Q: Which part of the target does this binder cover?

A: The target is the Arc-like DNA binding domain-containing protein from Roseobacteraceae. The binder, a minibinder of 70 residues, covers a largely greasy surface where two helices meet a short strand. Leucines and alanines line the helices, phenylalanines stand along the strand and the loop before it, and an arginine adds positive charge at one edge. Every structure here, and every rise, fall or lack of change in binding, is a computational estimate, not a measurement.

Target sequence: MTQPENRTFKDQFMLRLPDGLRDRVKDAAEKNGRSMNAEIVQLLEREYPEDTYTAEDFLALLATVTNAPSLDDQINAEETLNKTLQHLRFDFSAHIVNGAVTFLRNGDK

Starting binder sequence: GEVIIPLLAPDKESAEKKAKRYIRKIREKGEKNYLVAVFYIEEDEGKKYLISKLFDLDGNLIEEKRIRMN

The predicted pose of the binder on its target:
């Protein structure tokens, strides 16, 4: 074993490639000076970028959530607020009832 | 489960004062099972950070996060 200590808890899955593709990815990765894994990850990140929810977006959402004019707007704000909480790695879920916002901790689920 | 009251403030001093005020209000009503979270922006060496602090009703800091803003 060439690496006795390894951060093995990253997301992993097996990828089955059609004939010839593995070699083409390998050749591109060598051209770019990086591993096949790094080449694939970069292509995936380019095609499926992370949502760009920022801490500033979170604060703006939280500040305006109580002013939602309709039930549908409140539901949409709740969903977006929950996405921003998740992206910012908070262990909370947002609940908006009659324009009032509260959070619940997710840790005991 | 615990219900969290989220509070916004412009800076650290305002956030801490607001948290203390809300904790006092909750305690005066005899309510339990509440936590208070405050959120504010802090700037350090030209970089902005979202600060999140979670307090129990005794005023203990349970959790703190510092998140780089874009």
């Amino acid at each position: 074993m060439t690496q006795p200590e390894n951060r093995t808890f990253k997301d992993q899955f097996m990828l089955r490639l059609p004939d010839g593709l593995r070699d083409r990815v390998k050749d591109a990765a060598e051209k770019n000076g990086r591993s096949m894994n790094a080449e694939i990850v970069q292509l995936l990140e380019r095609e499926y970028p992370e949502d760009t929810y920022t801490a500033e977006d979170f604060l703006a959402l939280l500040a305006t959530v109580t002013n939602a004019p309709s039930l549908d707007d409140q539901i949409n704000a709740e969903e977006t607020l929950n996405k921003t909480l998740q992206h910012l790695r908070f262990d909370f879920s947002a609940h908006i009832v009659n324009g009032a916002v509260t959070f619940l901790r997710n840790g005991d689920k | 489960g615990e219900v969290i009251i989220p509070l916004l403030a412009p800076d650290k001093e305002s956030a801490e004062k607001k948290a203390k005020r809300y904790i006092r209000k909750i305690r005066e009503k005899g309510e339990k099972n509440y936590l208070v979270a405050v959120f504010y922006i802090e700037e350090d060496e030209g970089k902005k950070y979202l600060i999140s602090k979670l307090f129990d009703l005794d005023g203990n800091l349970i959790e703190e996060k510092r998140i780089r803003m874009n």

Q: How does the starting binder sit there?

A: In the model, its first strand runs beside the target's strand, and Ile4 shares a backbone-to-backbone hydrogen bond with the target's Phe103. Binder Phe39 lies among the target's Phe58, Leu62, Phe90 and Phe103. Binder Leu50 meets Ala55, Phe58 and Leu59, while binder Glu2 forms a salt bridge with Arg105. This design is the first running best.

## Trial 1

Q: Does the variant with isoleucine 4 to arginine, isoleucine 41 to glutamate and glutamate 63 to methionine lose affinity for the target?

A: Yes, affinity is predicted to be lost, and the running best stays. On strand 1, Ile4 touches the target's Phe92, Phe103 and Arg105; on strand 2, Ile41 meets Leu59; on strand 4, Glu63 only grazes Phe92. The variant has no reliable modelled placement, so its new contacts are unknown. A likely factor is charge replacing two greasy side chains, with Arg4 also facing the target's Arg105.

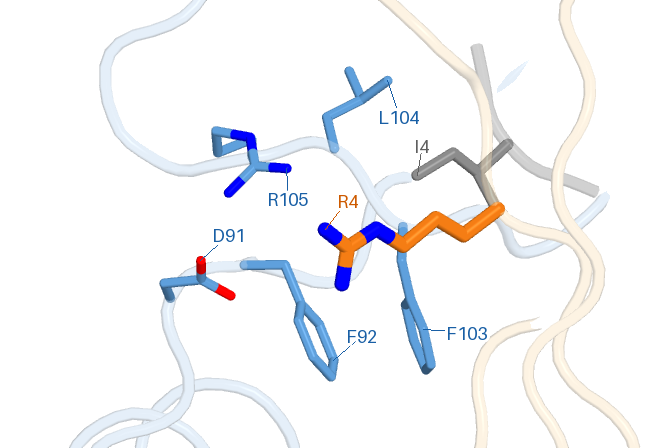
Close-up of isoleucine 4 to arginine near the target's Phe92, Phe103 and Arg105, with the old side chain gray, the new one orange and the target blue. Throughout, dashed lines are the polar contacts of just the one model drawn; some don't hold up in repeat predictions, and the text doesn't count them.

## Trial 2

Q: Evaluate how phenylalanine 39 to asparagine, leucine 50 to lysine and methionine 69 to lysine affect this binder compared with the running best.

A: The variant is predicted to underperform the running best by a wide margin, so it is dropped. Phe39 and Leu50, on strands 2 and 3, fill the greasy centre against the target's Phe58, Leu59 and Leu62. Met69, in the end loop, rests on Ala55 and Glu56. The model gives no dependable view of the replacements. All three are polar, which probably suits this nonpolar surface poorly.

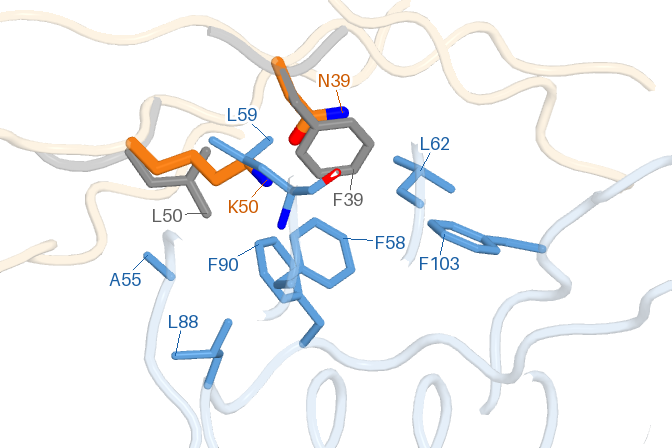
Close-up of phenylalanine 39 to asparagine and leucine 50 to lysine, laid onto the earlier design's placement, near the target's Phe58, Leu59 and Leu62.

## Trial 3

Q: I'm planning to introduce phenylalanine 39 to valine, leucine 54 to lysine and isoleucine 62 to valine. What happens to binding?

A: Binding is expected to decrease, and the running best is unchanged. Phe39 starts among the target's Phe58, Leu62, Phe90 and Phe103. Leu54, on strand 3, lies against Phe92, and Ile62, on strand 4, has slight contact with Arg105. Where the new side chains settle is uncertain. Valine is smaller than phenylalanine and not aromatic, so it may fill the central site less well, but the three effects can't be separated.

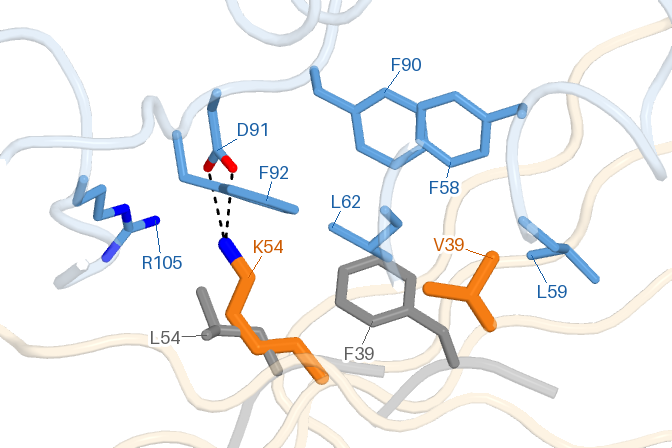
Close-up of phenylalanine 39 to valine and leucine 54 to lysine near the target's Phe58, Phe90 and Phe92.

## Trial 4

Q: Could glutamate 2 to aspartate, proline 6 to glycine and phenylalanine 39 to methionine boost the avidity of the binder for the target?

A: No, together they are predicted to reduce binding greatly, and none is kept. Before the change, Glu2 pairs with the target's Arg105, Pro6 on strand 1 touches Leu62, Val101 and Phe103, and Phe39 holds its central place. The variant's own contacts can't be read with confidence. Glycine has no side chain to replace proline's contacts, which may be part of the loss.

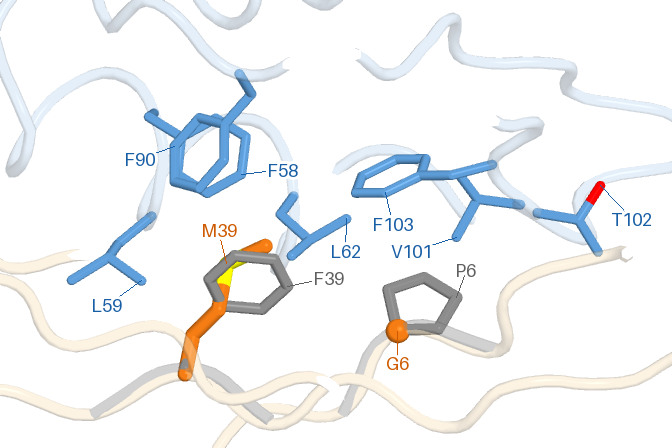
Close-up of phenylalanine 39 to methionine and proline 6 to glycine, laid onto the earlier design's placement, near the target's Leu62, Val101 and Phe103.

## Trial 5

Q: Does the variant with glutamate 2 to aspartate, proline 6 to glutamine and glutamate 63 to alanine lose affinity for the target?

A: Yes, a large loss of affinity is predicted, and the running best stands. Pro6 begins against the target's Leu62, Val101 and Phe103, Glu2 in its salt bridge with Arg105, and Glu63 at the fringe of Phe92. Again the model is unsure how the variant docks. Glutamine is polar where the neighbours are greasy, a plausible contributor, though the other two substitutions share the result.

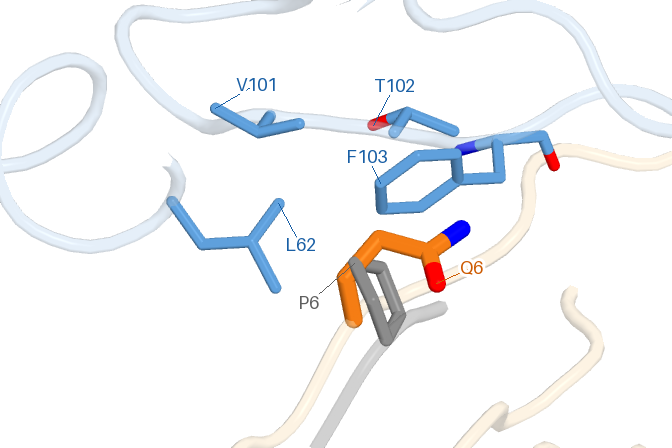
Close-up of proline 6 to glutamine near the target's Leu62, Val101, Thr102 and Phe103.

## Trial 6

Q: Evaluate how valine 3 to alanine, phenylalanine 39 to leucine and isoleucine 67 to alanine affect this binder compared with the running best.

A: The variant is predicted to fall far below the running best, and it is set aside. Val3, on strand 1, touches the target's Thr102 and Leu104; Ile67, on strand 4, touches Leu88 and Phe90; Phe39 sits in the centre. No trustworthy contacts exist for the variant. All three replacements are smaller, so the likely cost is lost greasy contact, shared in unknown proportions.

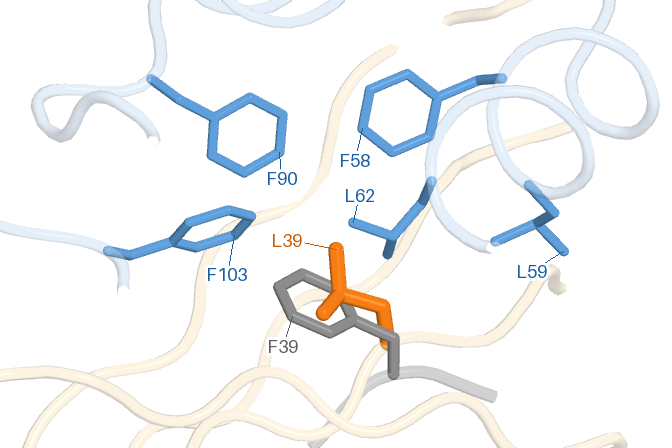
Close-up of phenylalanine 39 to leucine near the target's Phe58, Leu62, Phe90 and Phe103.

## Trial 7

Q: I'm planning to introduce alanine 37 to methionine, lysine 65 to arginine and arginine 68 to proline. What happens to binding?

A: Binding is predicted to increase, and all three substitutions enter the running best. Ala37, on strand 2, has no steady contact, whereas Met37 reaches the target's Phe92 and Phe103. On strand 4, Lys65 bonds to the backbone of Arg89 and lies on Phe90; Arg65 keeps both and adds the backbone of Leu88. Pro68 makes only marginal contact with Ala55. Methionine's larger greasy side chain may help, but the gain belongs to the set.

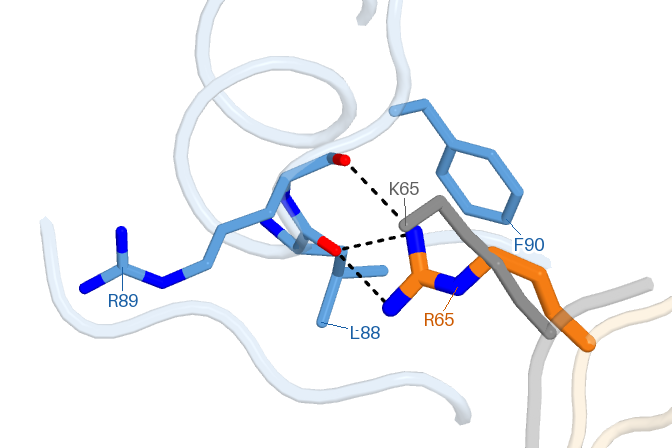
Close-up of lysine 65 to arginine near the target's Leu88, Arg89 and Phe90.

## Trial 8

Q: Could serine 52 to glutamate boost the avidity of the binder for the target?

A: No, it is predicted to reduce binding, and Ser52 stays. This residue, on strand 3, rests against the target's Phe90, and Glu52 still does. Since the contact survives, the contact list alone doesn't explain the drop. One possible reason is that a negative charge is less at ease beside an aromatic ring than a small neutral side chain. Here the substitution stands alone, so the predicted loss is its own.

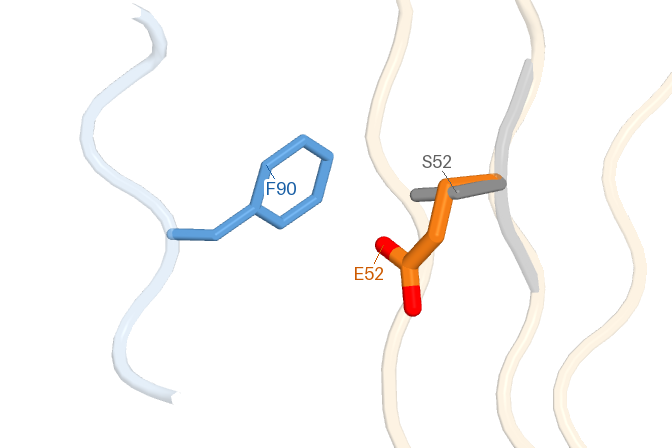
Close-up of serine 52 to glutamate near the target's Phe90.

## Trial 9

Q: Does the variant with glutamate 2 to serine, isoleucine 4 to phenylalanine and leucine 50 to valine lose affinity for the target?

A: Yes, a large loss is predicted, and the running best remains. Phe4 keeps Ile4's contacts with the target's Phe92 and Phe103, including the backbone hydrogen bond. Ser2, like Glu2 in the current model, has only loose contacts. Val50 keeps Ala55 and Phe58 but gives up Leu59, and Met69 loses its backbone bond to Glu56. Valine's smaller size may matter, yet these modest shifts don't fully account for so large a fall.

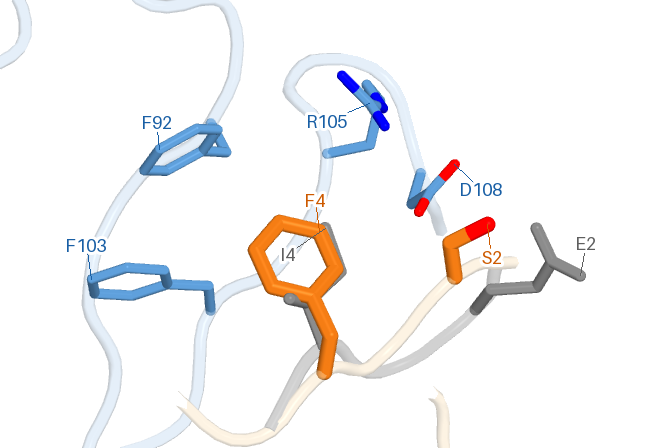
Close-up of isoleucine 4 to phenylalanine and glutamate 2 to serine near the target's Phe92, Phe103, Arg105 and Asp108.

## Trial 10

Q: Evaluate how leucine 54 to histidine, glutamate 63 to lysine and arginine 65 to lysine affect this binder compared with the running best.

A: The variant is predicted to do far worse than the running best, and nothing carries over. Glu63 now forms a salt bridge with the target's Arg105; Lys63 loses it and merely brushes Asp91. His54 gains contact with Phe92, and Lys65 keeps Arg65's bonds to the backbone of Leu88 and Arg89. Placing positive charge near Arg105 is a plausible reason for the fall, though no single substitution is isolated.

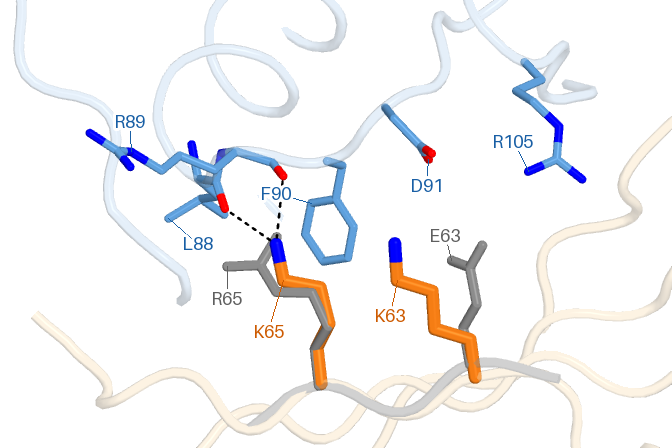
Close-up of arginine 65 to lysine and glutamate 63 to lysine near the target's Phe90, Asp91 and Arg105.

## Trial 11

Q: I'm planning to introduce valine 3 to threonine, isoleucine 4 to valine and phenylalanine 39 to leucine. What happens to binding?

A: Binding is expected to decrease, so the running best holds. Leu39 keeps the target's Phe58 and gains Leu59 but loses Leu62, Phe90 and Phe103. Thr3 has weaker contact than Val3 and no longer reaches Leu104. Val4 retains everything Ile4 touches. Glu2 regains a salt bridge with Arg105 as Glu63 loses one. Leucine lacks phenylalanine's aromatic ring, which may explain part of the loss.

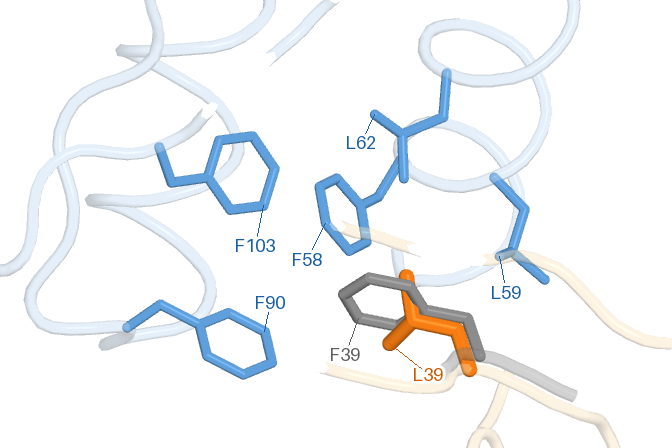
Close-up of phenylalanine 39 to leucine near the target's Phe58, Leu59, Leu62, Phe90 and Phe103.

## Trial 12

Q: Could leucine 8 to serine boost the avidity of the binder for the target?

A: Yes, it is predicted to boost binding, and Ser8 joins the running best. Leu8, on strand 1, rests on the target's Leu62 and Ala63, while Ser8 has only faint contact with Leu59 and Leu62. Elsewhere, Pro6 gains Thr102 and Ile41 gains Ala55 and Glu56, but Leu50 loses Ala55 and Leu59. The direct contact shrinks, so the contacts don't clearly explain the gain. As a single substitution, it does own the prediction.

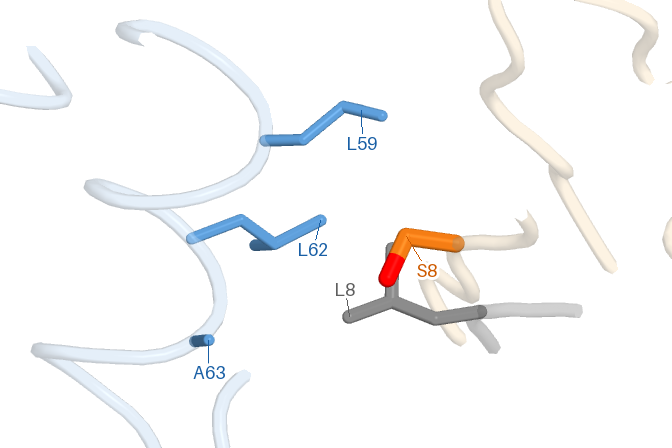
Close-up of leucine 8 to serine near the target's Leu59, Leu62 and Ala63.

## Trial 13

Q: Does the variant with aspartate 58 to asparagine lose affinity for the target?

A: No, affinity is predicted to be about the same, and the running best keeps Asp58. This loop residue has no steady contact with the target before or after the change. Asn70 gains a backbone-to-backbone hydrogen bond with the target's Ala55, without a visible shift in the prediction. Distance from the interface probably explains why losing the charge matters so little.

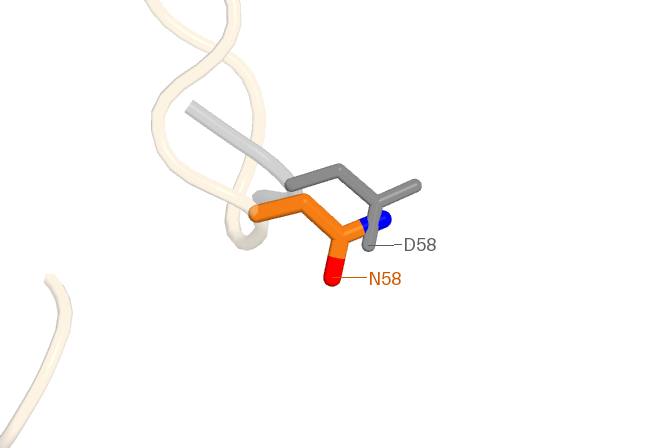
Close-up of aspartate 58 to asparagine, with no target residue close enough to be drawn.

## Trial 14

Q: Evaluate how proline 6 to valine, alanine 9 to leucine and glutamate 63 to methionine affect this binder compared with the running best.

A: The variant is predicted to underperform the running best, and it is not kept. Val6 holds on to the target's Leu62 and Phe103 but loses Val101 and Thr102. Leu9 touches Leu59 as lightly as Ala9 does. Met63 is uncharged and can't keep Glu63's salt bridge with Arg105, though Glu2 takes up that pairing. The narrower contact at position 6 may contribute; the trial can't apportion the loss.

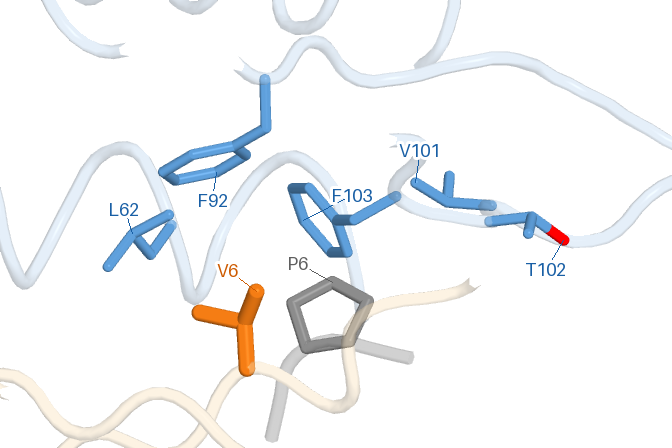
Close-up of proline 6 to valine near the target's Leu62, Val101, Thr102 and Phe103.

## Trial 15

Q: I'm planning to introduce glycine 1 to serine. What happens to binding?

A: Binding is predicted to stay about level, and Gly1 remains for now. At the binder's loose front end, Gly1 just reaches the target's Asp108, and Ser1 makes firmer contact with it. Serine brings a small polar side chain, but one closer contact at the rim is probably too little to move the prediction.

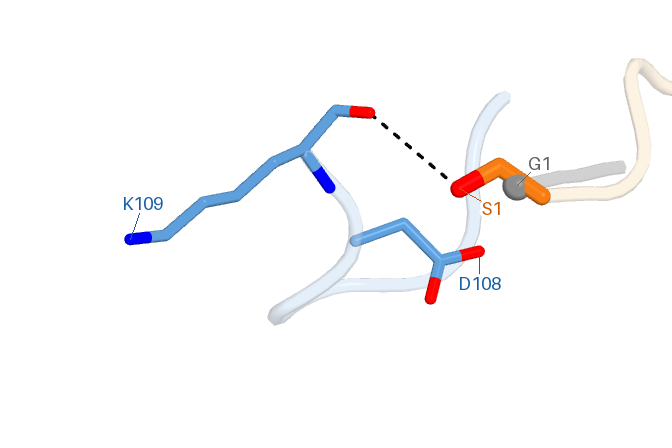
Close-up of glycine 1 to serine near the target's Asp108 and Lys109.

## Trial 16

Q: Could isoleucine 4 to leucine, leucine 50 to valine and methionine 69 to glycine boost the avidity of the binder for the target?

A: No, they are predicted to reduce binding strongly, and the running best stays. Leu4 keeps the backbone bond and side-chain contact with the target's Phe103. Val50 keeps Phe58 and even gains Ala55. The clearest change is at Met69, which rests on Tyr53, Thr54 and Ala55; Gly69 has only traces of that contact. Glycine's missing side chain is a reasonable suspect, not an isolated cause.

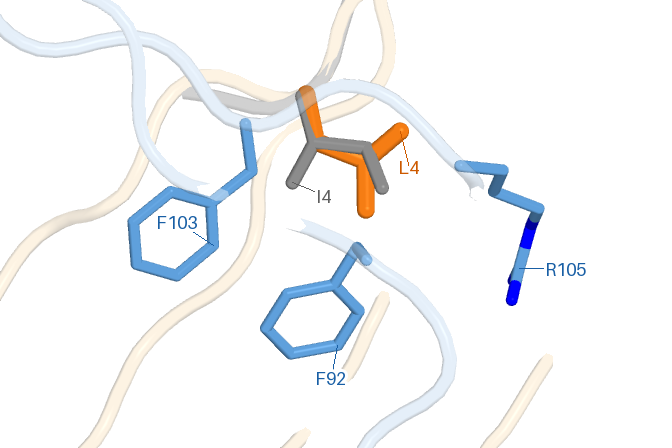
Close-up of isoleucine 4 to leucine near the target's Phe92, Phe103 and Arg105.

## Trial 17

Q: Does the variant with serine 8 to leucine, methionine 37 to alanine and arginine 65 to lysine lose affinity for the target?

A: Yes, a large loss is predicted, and the running best is untouched. Leu8 regains the target's Leu62 and Ala63, but Ala37 drops Met37's contacts with Phe92 and Phe103. Lys65 keeps the backbone of Arg89 and loses that of Leu88. Alanine is probably too small to replace methionine's contacts. All three positions return to their starting residues together, so their shares stay unknown.

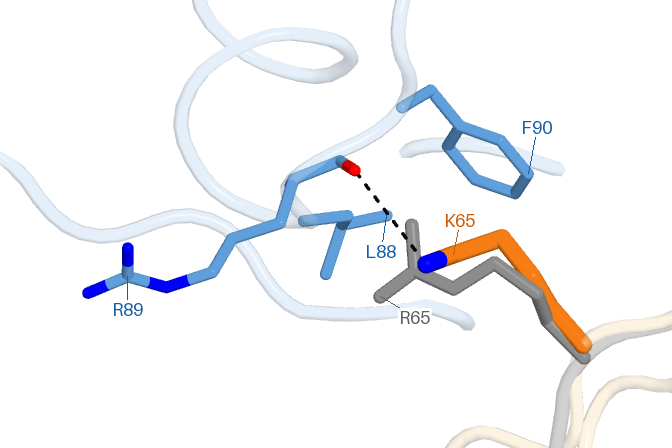
Close-up of arginine 65 to lysine near the target's Leu88, Arg89 and Phe90.

## Trial 18

Q: Evaluate how glycine 1 to serine, alanine 19 to valine and lysine 53 to arginine affect this binder compared with the running best.

A: The variant is predicted to outperform the running best, and all three substitutions are adopted. Ser1 again meets the target's Asp108, but alone it left the prediction level. Val19, on the helix, and Arg53, on strand 3, have no steady target contact, like the residues they replace. Ile4 gains Phe92 and Ser8 firms up against Leu59 and Leu62, while Met37 loses Phe103. The contacts don't show which substitution drives the gain.

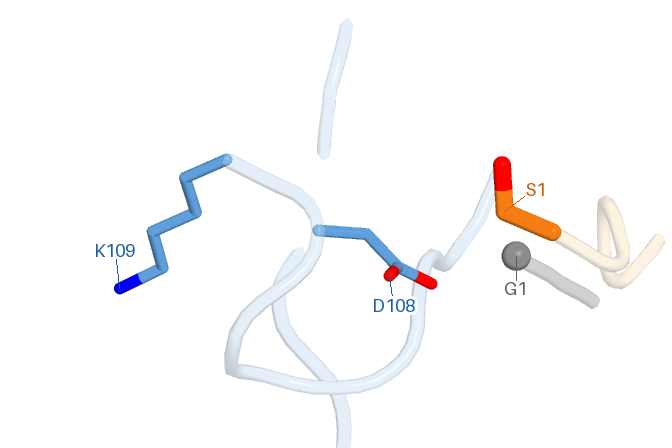
Close-up of glycine 1 to serine near the target's Asp108 and Lys109.

## Trial 19

Q: I'm planning to introduce glutamate 13 to lysine, isoleucine 41 to valine and phenylalanine 55 to tyrosine. What happens to binding?

A: Binding is predicted to stay about where it is, and the running best is retained. Val41 keeps Ile41's contacts with the target's Ala55 and Leu59 but loses Glu56. Positions 13, on the helix, and 55, on strand 3, have no steady target contact in either version. Valine is still greasy, which probably helps it stand in for isoleucine.

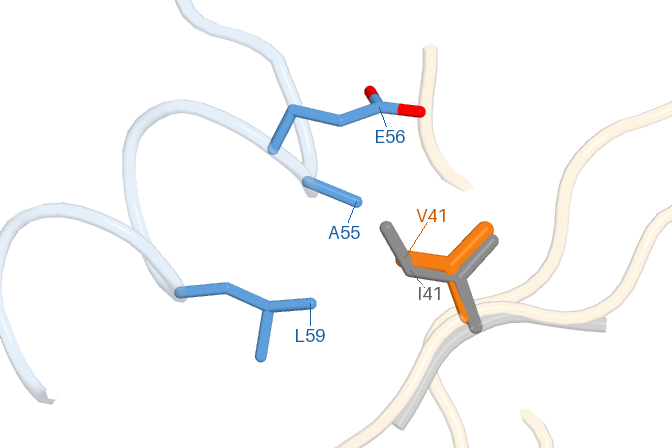
Close-up of isoleucine 41 to valine near the target's Ala55, Glu56 and Leu59.

## The final design

Q: Which design is the overall best?

A: It is the variant adopted in trial 18, predicted to bind far better than the starting design. It carries Ser1, Ser8, Val19, Met37, Arg53, Arg65 and Pro68, and its modelled interface is confident.

Final binder sequence: SEVIIPLSAPDKESAEKKVKRYIRKIREKGEKNYLVMVFYIEEDEGKKYLISRLFDLDGNLIEERRIPMN

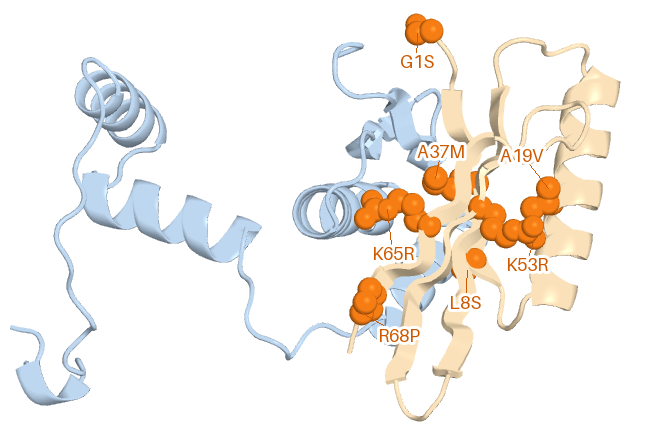
The whole final complex, with the target pale blue, the binder pale orange and the side chains that differ from the start shown as orange spheres.

## What this target wants

Q: What should a binder offer this surface?

A: The predictions favor a greasy centre. Phe39 sits among the target's Phe58, Leu62, Phe90 and Phe103, and every set replacing it, with asparagine, valine, methionine or leucine, is predicted to do worse. Leu50 and Pro6 show the same pattern. Position 41 accepts valine within a neutral set, while glutamate appears only in a losing one. At position 4, a greasy residue beside Phe92 and Phe103 looks sensible, though even greasy replacements occur only in losing sets.

Around that centre, the predictions favor Met37 near Phe92, Arg65 bonded to the backbone of Leu88 and Arg89, and Met69 over Tyr53, Thr54 and Ala55. A negative residue at position 63 suits Arg105. These preferences rest on grouped substitutions, so they are leads, not settled rules.

Q: What is best avoided?

A: The clearest warning is glutamate at position 52, beside Phe90, because it is tested alone. Polar or charged residues in the greasy centre, and lysine facing Arg105, also look unwise, with less certainty. Yet more grease isn't always better: serine at position 8, also tested alone, is predicted to improve on leucine. Serine 1 and asparagine 58 are neutral alone, and the gain that arrives with Val19 and Arg53 is a reminder that contacts don't explain everything.